# Designing an antibody against a DUF2442 protein

The target, a DUF2442 domain-containing protein from Pseudomonadota: MLTPDVIKVVATPDFWIEAEFETGETRRFDMRPYLDFPAYAELKESGVFMRAHVENGTVAWREDIDLSPDTLYLRGEKSKMLDSI

The starting antibody Fv: VH: QVQLQESGPGLVKPSETLSLTCTVSGGLSRKVFWSWIRQPPGKGLEWIGYIKRSGSTKYNPSLKSRVTISVDTAKNQFSLNLNSVTAADTAVYYCARLNNSTRPEEYSEENPNVWGQGTPVTVSS VL: DIVMTQSPLSLPVTPGEPASMSCRSSQSLPFEEDISLLDWYLQKPGQSPQLLIYLASNRASGVSDRFSGSGSGTNFTLKISRVEAEDVGVYYCMQSAKLPFTFGPGTKVDIK

Co-folded model of the target and the binder:
């Protein structure tokens, strides 16, 4: 596994997540294309998606629902949240 | 090495409940669709439903009103109850570990798809 | 429900020769553009099904490199480069893209 660890994640109600990696890099990721697959369908249940958290260096929602570290890091959009005042 | 073994009665009377248990060596890992699948004599395969370690279930709509799948993590078992059986429910019943992975990189030798040997069930008076 | 079809339903083969069979789904199976939620199983006589190919094109651990899977969308192919006697059985495709999970009717491979 070549992907750095996730250290922080924020979910929004529109089924996007934003993750910060241990390298300081950030990614945004759209989960909407995934919600109809059995592996992720429970994310559409009330309150489940917003419970996104860091587990084992990646984003998880439940014991049995997490996102591949490579998917998030390699396919996520670079975040524009790198600069602040 | 993960092994699955079905157990339960091989003969069930019509209108009664078919009850089967699958014992899983190596434990009930997460990220798995712990599934029941059946095969009528000389015919193809039909997915009955799955349970996740969390207790979350999904059932084939063709059987949904009659099916209950449960899990006992302390015993490393998951079970099938099929109510109100008829001769059409005569089949070999398999339990199966189906990988809950959507990506090739998440498949590993530690996360195999494995089926039990199957247990024949006859519904007859 | 996604309906899976397979052709041919019966495939007589001669050992040493190539074999090919197809699986078609009533709806597209991509998880993403390059990944299809389609698996191939072999059920040898008297045995339970065993996984050959996962996600359309990936050989399961321990499966001979004589087996290869290909295809995307709704059309998938399983090929055996050189058939051996141990390859006899029924080959099933299964989709896990939508519930319920569904199998094709199988291609029965027999020695001529």
């Amino acid at each position: 596994m070549l992907t750095p660890d996730v250290i922080k994640v924020v979910a929004t109600p529109d089924f996007w997540i934003e993750a910060e990696f241990e390298t300081g890099e950030t990614r945004r990721f759209d989960m909407r294309p995934y919600l109809d697959f059995p592996a992720y369908a429970e994310l559409k249940e009330s309150g489940v998606f917003m419970r996104a958290h860091v587990e084992n260096g990646t984003v998880a929602w439940r014991e049995d629902i997490d996102l591949s570290p490579d998917t998030l890091y390699l396919r996520g959009e670079k975040s524009k949240m790198l600069d602040s005042i | 090495q993960v092994q699955l073994q079905e157990s339960g009665p091989g003969l069930v009377k019509p209108s009664e409940t078919l009850s089967l248990t699958c014992t899983v060596s190596g434990g009930l890992s997460r990220k798995v669709f712990w599934s029941w699948i059946r095969q009528p004599p000389g015919k193809g395969l039909e997915w009955i439903g799955y349970i996740k370690r969390s207790g979350s279930t999904k059932y084939n709509p063709s059987l949904k009103s009659r099916v209950t799948i449960s899990v006992d993590t302390a015993k490393n078992q998951f079970s099938l109850n099929l109510n109100s059986v008829t001769a059409a429910d005569t089949a070999v019943y398999y339990c199966a570990r189906l990988n809950n992975s959507t990506r090739p990189e998440e498949y590993s030798e530690e996360n195999p798809n494995v089926w039990g040997q199957g247990t024949p069930v006859t519904v007859s008076s | 429900d996604i309906v899976m079809t397979q052709s041919p339903l019966s495939l007589p083969v001669t050992p040493g020769e190539p074999a090919s069979m197809s699986c078609r789904s009533s709806q597209s199976l991509p998880f993403e553009e390059d990944i299809s939620l389609l698996d191939w199983y072999l059920q040898k006589p008297g045995q339970s099904p065993q996984l050959l190919i996962y996600l359309a094109s990936n050989r399961a651990s321990g499966v001979s490199d004589r087996f290869s899977g290909s295809g995307s969308g709704t059309n998938f192919t399983l090929k055996i480069s050189r058939v051996e006697a141990e390859d006899v059985g029924v080959y099933y495709c299964m989709q896990s893209a939508k519930l319920p999970f569904t199998f094709g009717p199988g291609t029965k491979v027999d020695i001529k």

The site centers on a target loop carrying Phe37, Pro38, Ala39 and Tyr40. The heavy chain also meets an acidic patch of Glu42, Glu63, Asp64 and Asp66, while the light chain reaches the helical residues Tyr34 and Arg75.

Antibody residues are marked heavy or light and numbered sequentially along each chain; unmarked residues belong to the target. All structures and outcomes here are computed, not measured. Each mutant is made from and compared with the working design, the best one so far.

## The central loop and its surroundings

Q: What happens when heavy Phe33, in CDR-H1, changes to Arg?

A: The modelled interface deteriorates sharply, and the edit is dropped. The phenylalanine rests against Pro38, whereas the arginine cannot be placed reliably. Aromatic rings pair well with proline, so losing that pairing is a plausible cause.

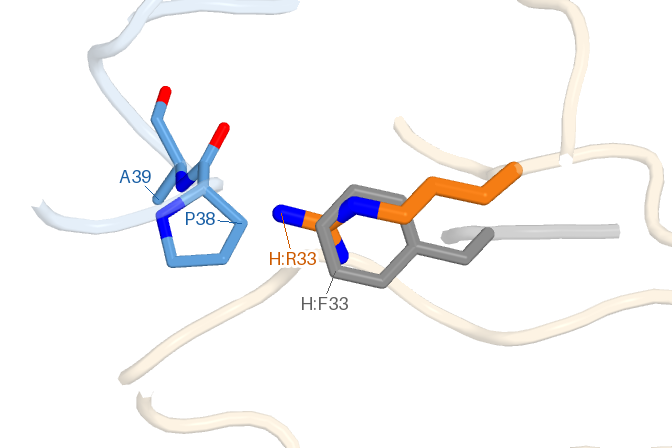
Heavy Phe33 to Arg near target Pro38 and Ala39, with the old side chain gray, the new one orange and target residues blue. Only one of the repeated predictions is pictured each time, with dashes for its possible hydrogen bonds; the text counts only contacts that most of the models share.

Q: Does shortening heavy Glu106 to Asp, in CDR-H3, matter?

A: The prediction hardly moves, so glutamate stays. It only grazes Ser68, and aspartate finds no lasting partner. Elsewhere, light Glu32 trades its packing against Tyr34 for a hydrogen bond to Thr71.

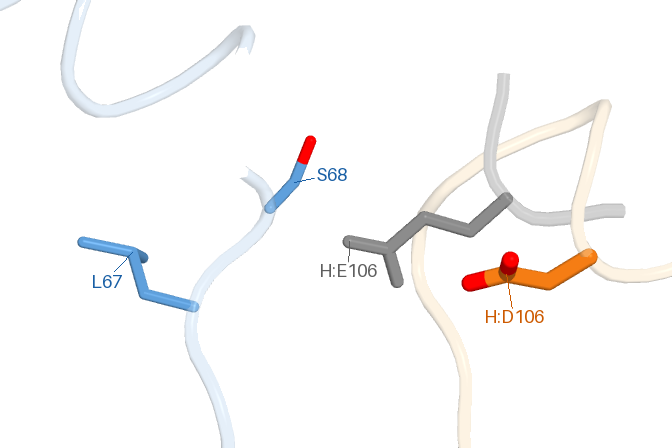
Heavy Glu106 to Asp, with target Leu67 and Ser68.

Q: What about light Leu99 to Met, in CDR-L3?

A: Predicted stability is about the same, and leucine is retained. Both side chains lie against Pro38, suggesting that either can supply the nonpolar surface this spot uses.

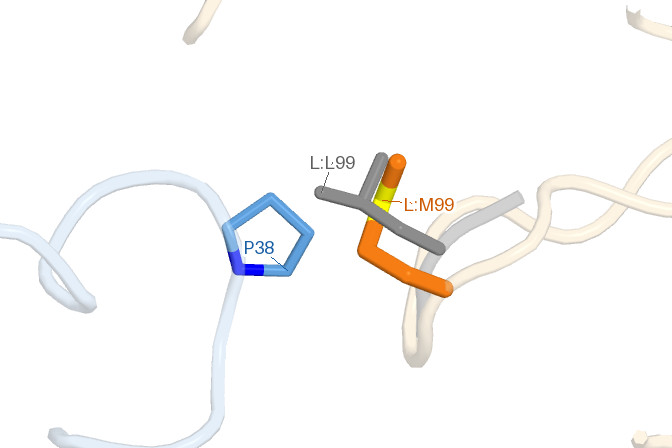
Light Leu99 to Met beside target Pro38.

Q: How does light Pro30 to Leu, in CDR-L1, fare?

A: This edit is expected to help greatly, and the mutant becomes the working design. Old and new residues alike merely brush Phe37. Nearby, however, light Glu32 gains packing and a hydrogen bond with Thr71, plus a backbone hydrogen bond to Arg75, while heavy Arg103 loses its hydrogen bond to Thr71. Proline restricts the backbone, so replacing it may let the loop seat a neighbor better.

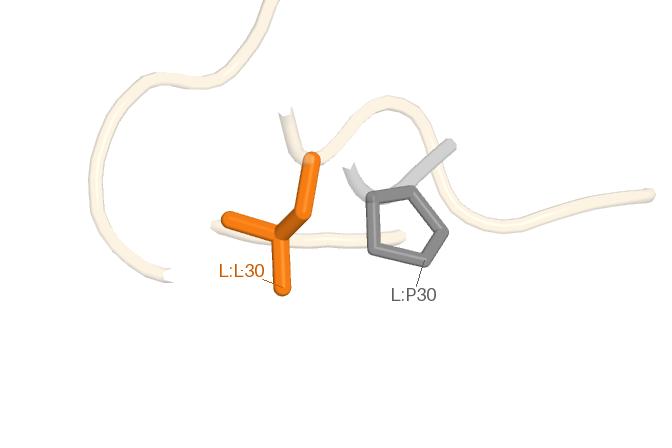
Light Pro30 to Leu, with no target residue near enough to be drawn.

## The acidic patch

Q: What follows from changing heavy Lys52 to Thr, in CDR-H2?

A: The modelled interface holds level, and lysine stays. Its salt bridges with Glu42 and Asp64 give way to a threonine hydrogen bond with Glu42. Charged groups must shed water to pair, which may explain why these bridges offer little advantage.

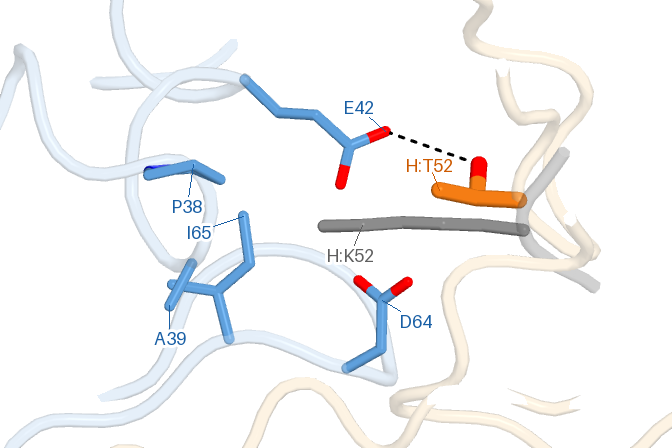
Heavy Lys52 to Thr, with target residues including Glu42 and Asp64.

Q: And heavy Asn100 to Arg, in CDR-H3?

A: It is predicted to destabilize the complex and is not kept. Asparagine only skims Ala39 and Asp64, while arginine hydrogen-bonds to their backbones and forms a salt bridge with Asp64. These added contacts do not explain the result; confining a long, charged side chain may cost more than it returns.

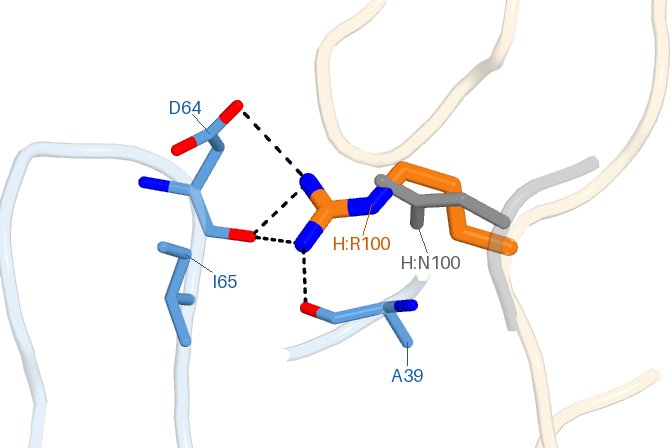
Heavy Asn100 to Arg near target Ala39, Asp64 and Ile65.

## Around Arg75 and Phe37

Q: Does light Asp34 to Asn, in CDR-L1, make a difference?

A: Essentially none is predicted, so aspartate remains. It has only a glancing contact with Arg75, and asparagine has no consistent partner. The charge here seems to contribute little.

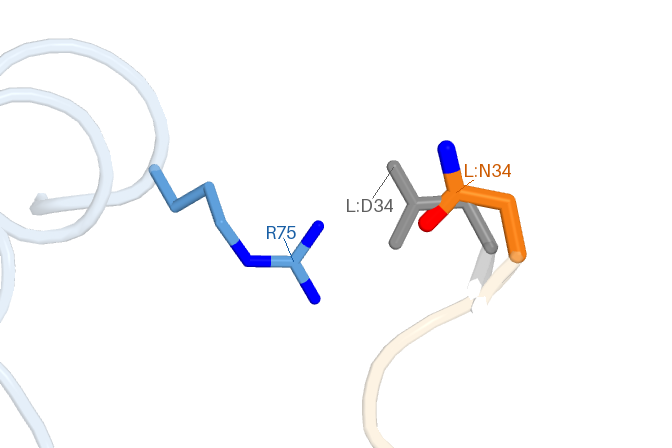
Light Asp34 to Asn, with target Arg75.

Q: What if heavy Tyr50 to His, light Leu37 to Asp and light Ser96 to Asp come together?

A: The combination is expected to hurt badly and is discarded. Heavy position 50, in CDR-H2, loses a faint contact with Pro38, while light position 96, in CDR-L3, keeps one. In CDR-L1, light Leu37 sits against Phe37, which its replacement scarcely reaches. Carboxylates beside this nonpolar loop are probably costly, though no single edit can be blamed.

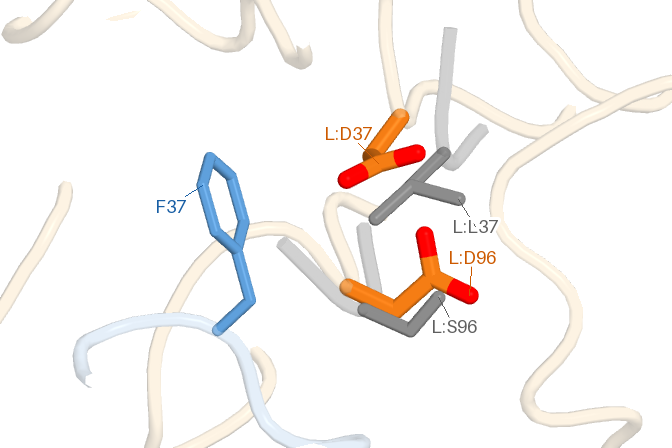
Light Leu37 to Asp and light Ser96 to Asp, with target Phe37.

## Across the target's loops

Q: How do heavy Arg30 to Ser, heavy Glu105 to Tyr and light Lys98 to Arg fare as a set?

A: The modelled interface improves, and all three enter the working design. In CDR-H1, heavy Ser30 still lies against Glu63 but lacks arginine's hydrogen bond to that backbone. Heavy position 105, in CDR-H3, has no persistent contact before or after. In CDR-L3, light Arg98 settles against Asp36 and Phe37, where lysine only grazed Pro38. Arginine's flat, positive end suits an acid beside an aromatic ring, but its contribution is not isolated.

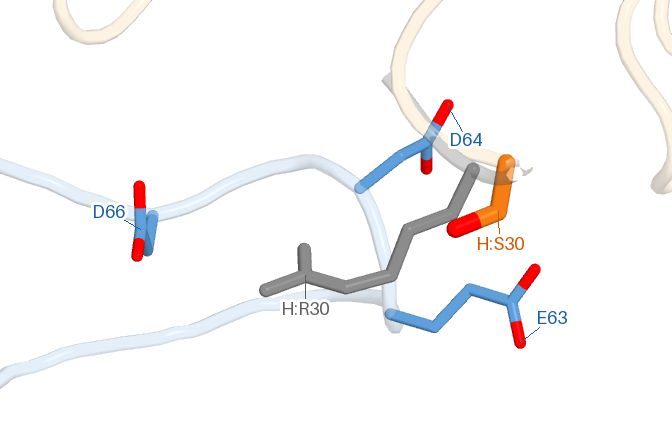
Heavy Arg30 to Ser near target Glu63, Asp64 and Asp66.

Q: What does heavy Asn100 to Met do?

A: It is expected neither to help nor to hurt, and is left out. Methionine leans on Ala39, as asparagine does in the current working design. Heavy Arg103 gains a hydrogen bond to Thr71 and light Glu33 a salt bridge with Arg75, without net benefit. Since methionine is tolerated, length alone probably does not explain arginine's earlier penalty here.

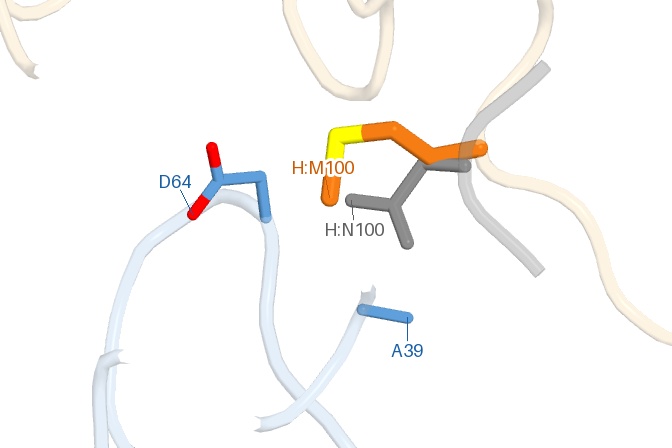
Heavy Asn100 to Met, with target Ala39 and Asp64.

Q: What comes of combining heavy Arg103 to Tyr, light Arg98 to Ser and light Leu99 to Val?

A: Together they are predicted to destabilize the complex, so none is kept. The CDR-H3 tyrosine meets Asp66 and Ser68, where arginine had no regular partner, and valine preserves the Pro38 contact. But light Ser98 gives up Asp36 and Phe37 for a faint touch on Pro38, and light Glu32 loses its backbone hydrogen bond to Arg75. The losses may outweigh the gain.

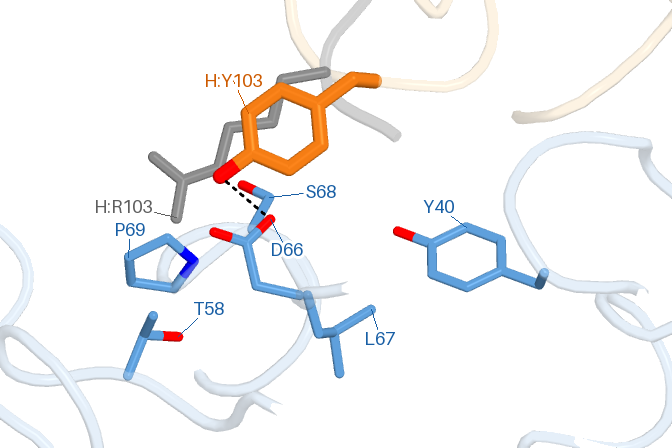
Heavy Arg103 to Tyr, with target residues including Tyr40, Asp66 and Ser68.

Q: Suppose heavy Asn100 to Met comes with heavy Glu109 to Asp and light Asp34 to Gly?

A: Predicted stability stays much the same, and the working design stands. Methionine again meets Ala39, heavy position 109 in CDR-H3 remains unengaged, and glycine drops a marginal contact with Arg75. Elsewhere, heavy Arg103 hydrogen-bonds to Thr71 and light Ala97 meets Phe37, while light Glu32 loses its backbone bond to Arg75. Losing that bond is thus not always accompanied by a penalty.

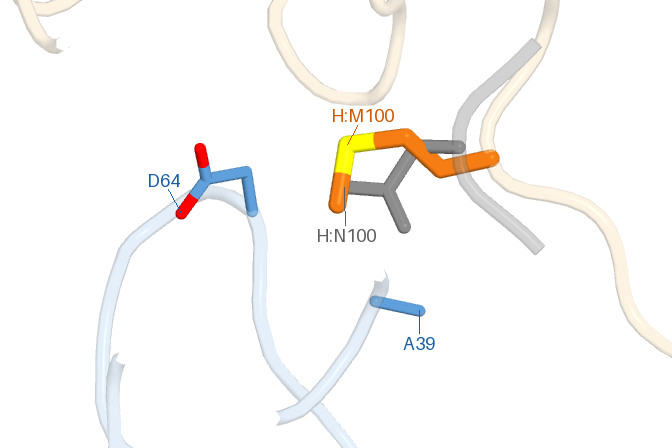
Heavy Asn100 to Met in this combination, beside target Ala39 and Asp64.

## The aromatic cluster and the helices

Q: What is the effect of light Phe31 to Leu, in CDR-L1?

A: The edit is expected to hurt, and phenylalanine stays. Its ring nestles among Tyr34, Phe37 and Tyr40, whereas leucine misses Tyr40. Light Glu32 also loses its Thr71 packing and backbone bond to Arg75, although heavy Thr102 gains a backbone hydrogen bond to Tyr40. A broad ring seems to span this cluster better.

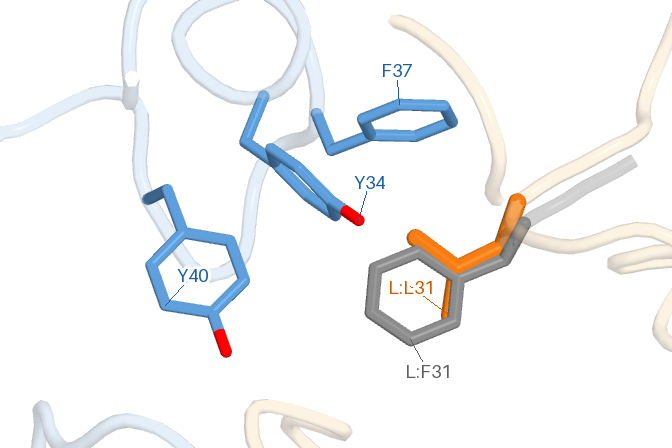
Light Phe31 to Leu among target Tyr34, Phe37 and Tyr40.

Q: How about heavy Phe33 to Tyr, heavy Ser56 to Lys and light Arg98 to Trp?

A: A large destabilization is predicted, and the mutant is set aside. Tyrosine keeps the Pro38 contact and adds a hydrogen bond to the Ala39 backbone. The CDR-H2 lysine meets Glu42 as serine does, but brings positive charge close to Arg62. Tryptophan retains Asp36 but not Phe37, and light Glu32 again loses its Thr71 packing and backbone bond to Arg75. Repulsion and lost packing may both contribute.

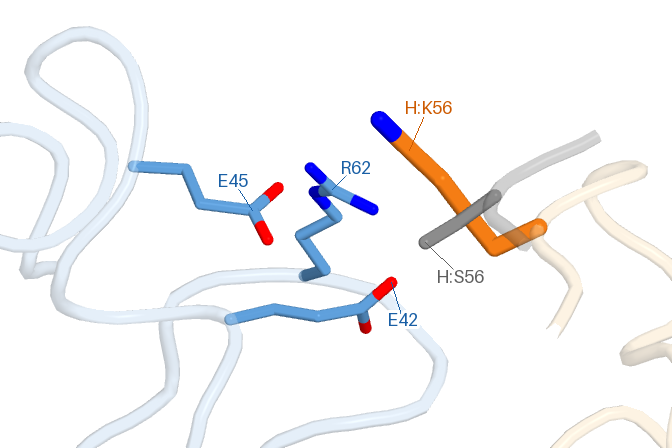
Heavy Ser56 to Lys near target Glu42, Glu45 and Arg62.

Q: Does light Glu33 to Pro, in CDR-L1, shift the balance?

A: The modelled interface is about as good as before, so the edit is not adopted. Proline sits against Arg75, which glutamate only brushes, and heavy Phe33 picks up Ala39. Meanwhile, heavy Lys31 loses its packing against Asp64, and light Glu32 its backbone bond to Arg75. These changes may cancel.

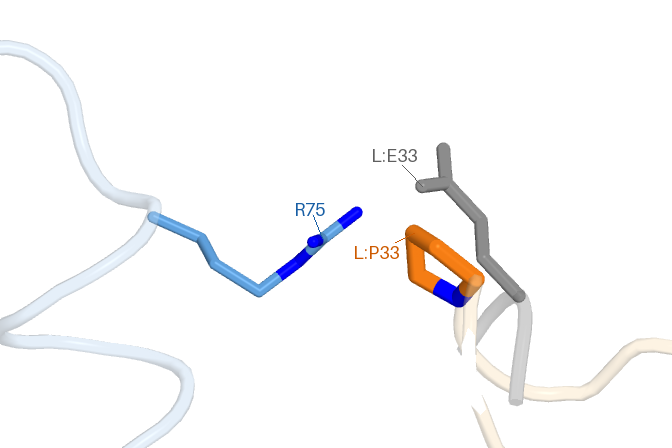
Light Glu33 to Pro beside target Arg75.

Q: What results from heavy Thr102 to Leu, light Glu32 to Asp and light Ala97 to Pro?

A: The modelled interface deteriorates greatly, and none is carried forward. The CDR-H3 leucine covers Phe37, Ala39 and Tyr40, and the CDR-L3 proline meets Phe37, both replacing marginal contacts. Yet light Asp32 has only a salt bridge with Arg75 in place of glutamate's hydrogen bonds and packing with Tyr34, Thr71 and Arg75.

Elsewhere, packing is lost between heavy Lys52 and Glu42, light Phe31 and Tyr40, and light Arg98 and Asp36, while heavy Arg103 reaches Ser68 and heavy Tyr105 hydrogen-bonds to Arg75. Aspartate may be too short for the network, or the other edits may displace their neighbors.

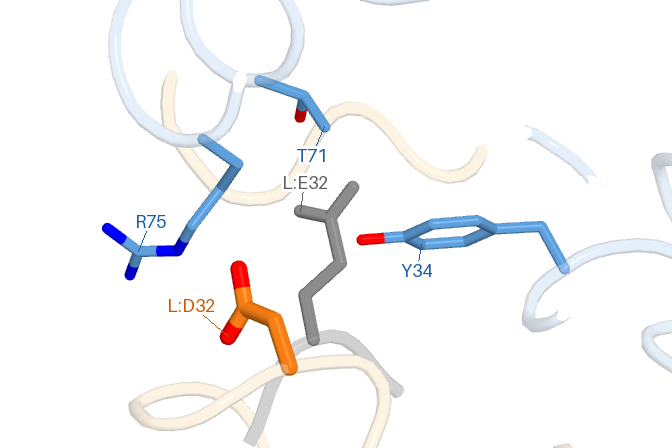
Light Glu32 to Asp, with target Tyr34, Thr71 and Arg75.

## The whole interface

The best design overall carries light Pro30 to Leu, heavy Arg30 to Ser, heavy Glu105 to Tyr and light Lys98 to Arg. Its modelled interface is far better than the starting one and is predicted with moderate confidence.

Its sequence: VH: QVQLQESGPGLVKPSETLSLTCTVSGGLSSKVFWSWIRQPPGKGLEWIGYIKRSGSTKYNPSLKSRVTISVDTAKNQFSLNLNSVTAADTAVYYCARLNNSTRPYEYSEENPNVWGQGTPVTVSS VL: DIVMTQSPLSLPVTPGEPASMSCRSSQSLLFEEDISLLDWYLQKPGQSPQLLIYLASNRASGVSDRFSGSGSGTNFTLKISRVEAEDVGVYYCMQSARLPFTFGPGTKVDIK

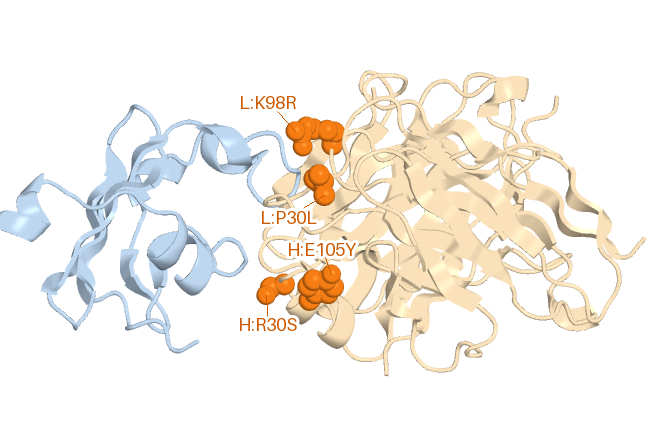
The final complex, with the target pale blue, the antibody pale orange and side chains that differ from the start as orange spheres.

The predictions favor nonpolar cover for the central loop: heavy Phe33, light Leu99 and light Phe101 around Pro38, light Leu37 on Phe37, and an aromatic light Phe31 spanning Tyr34, Phe37 and Tyr40. They favor leucine over proline at light position 30, apparently because it helps light Glu32 engage Thr71 and Arg75 alongside Tyr34. Glutamate at light position 32 and arginine at light position 98 also look preferable, though both are varied only in combinations.

At the acidic patch, heavy Lys52 and heavy Arg53 supply salt bridges, but threonine does about as well at heavy position 52. The predictions disfavor arginine at heavy positions 33 and 100 and, less certainly, lysine near Arg62 or new acids beside Phe37 and Pro38.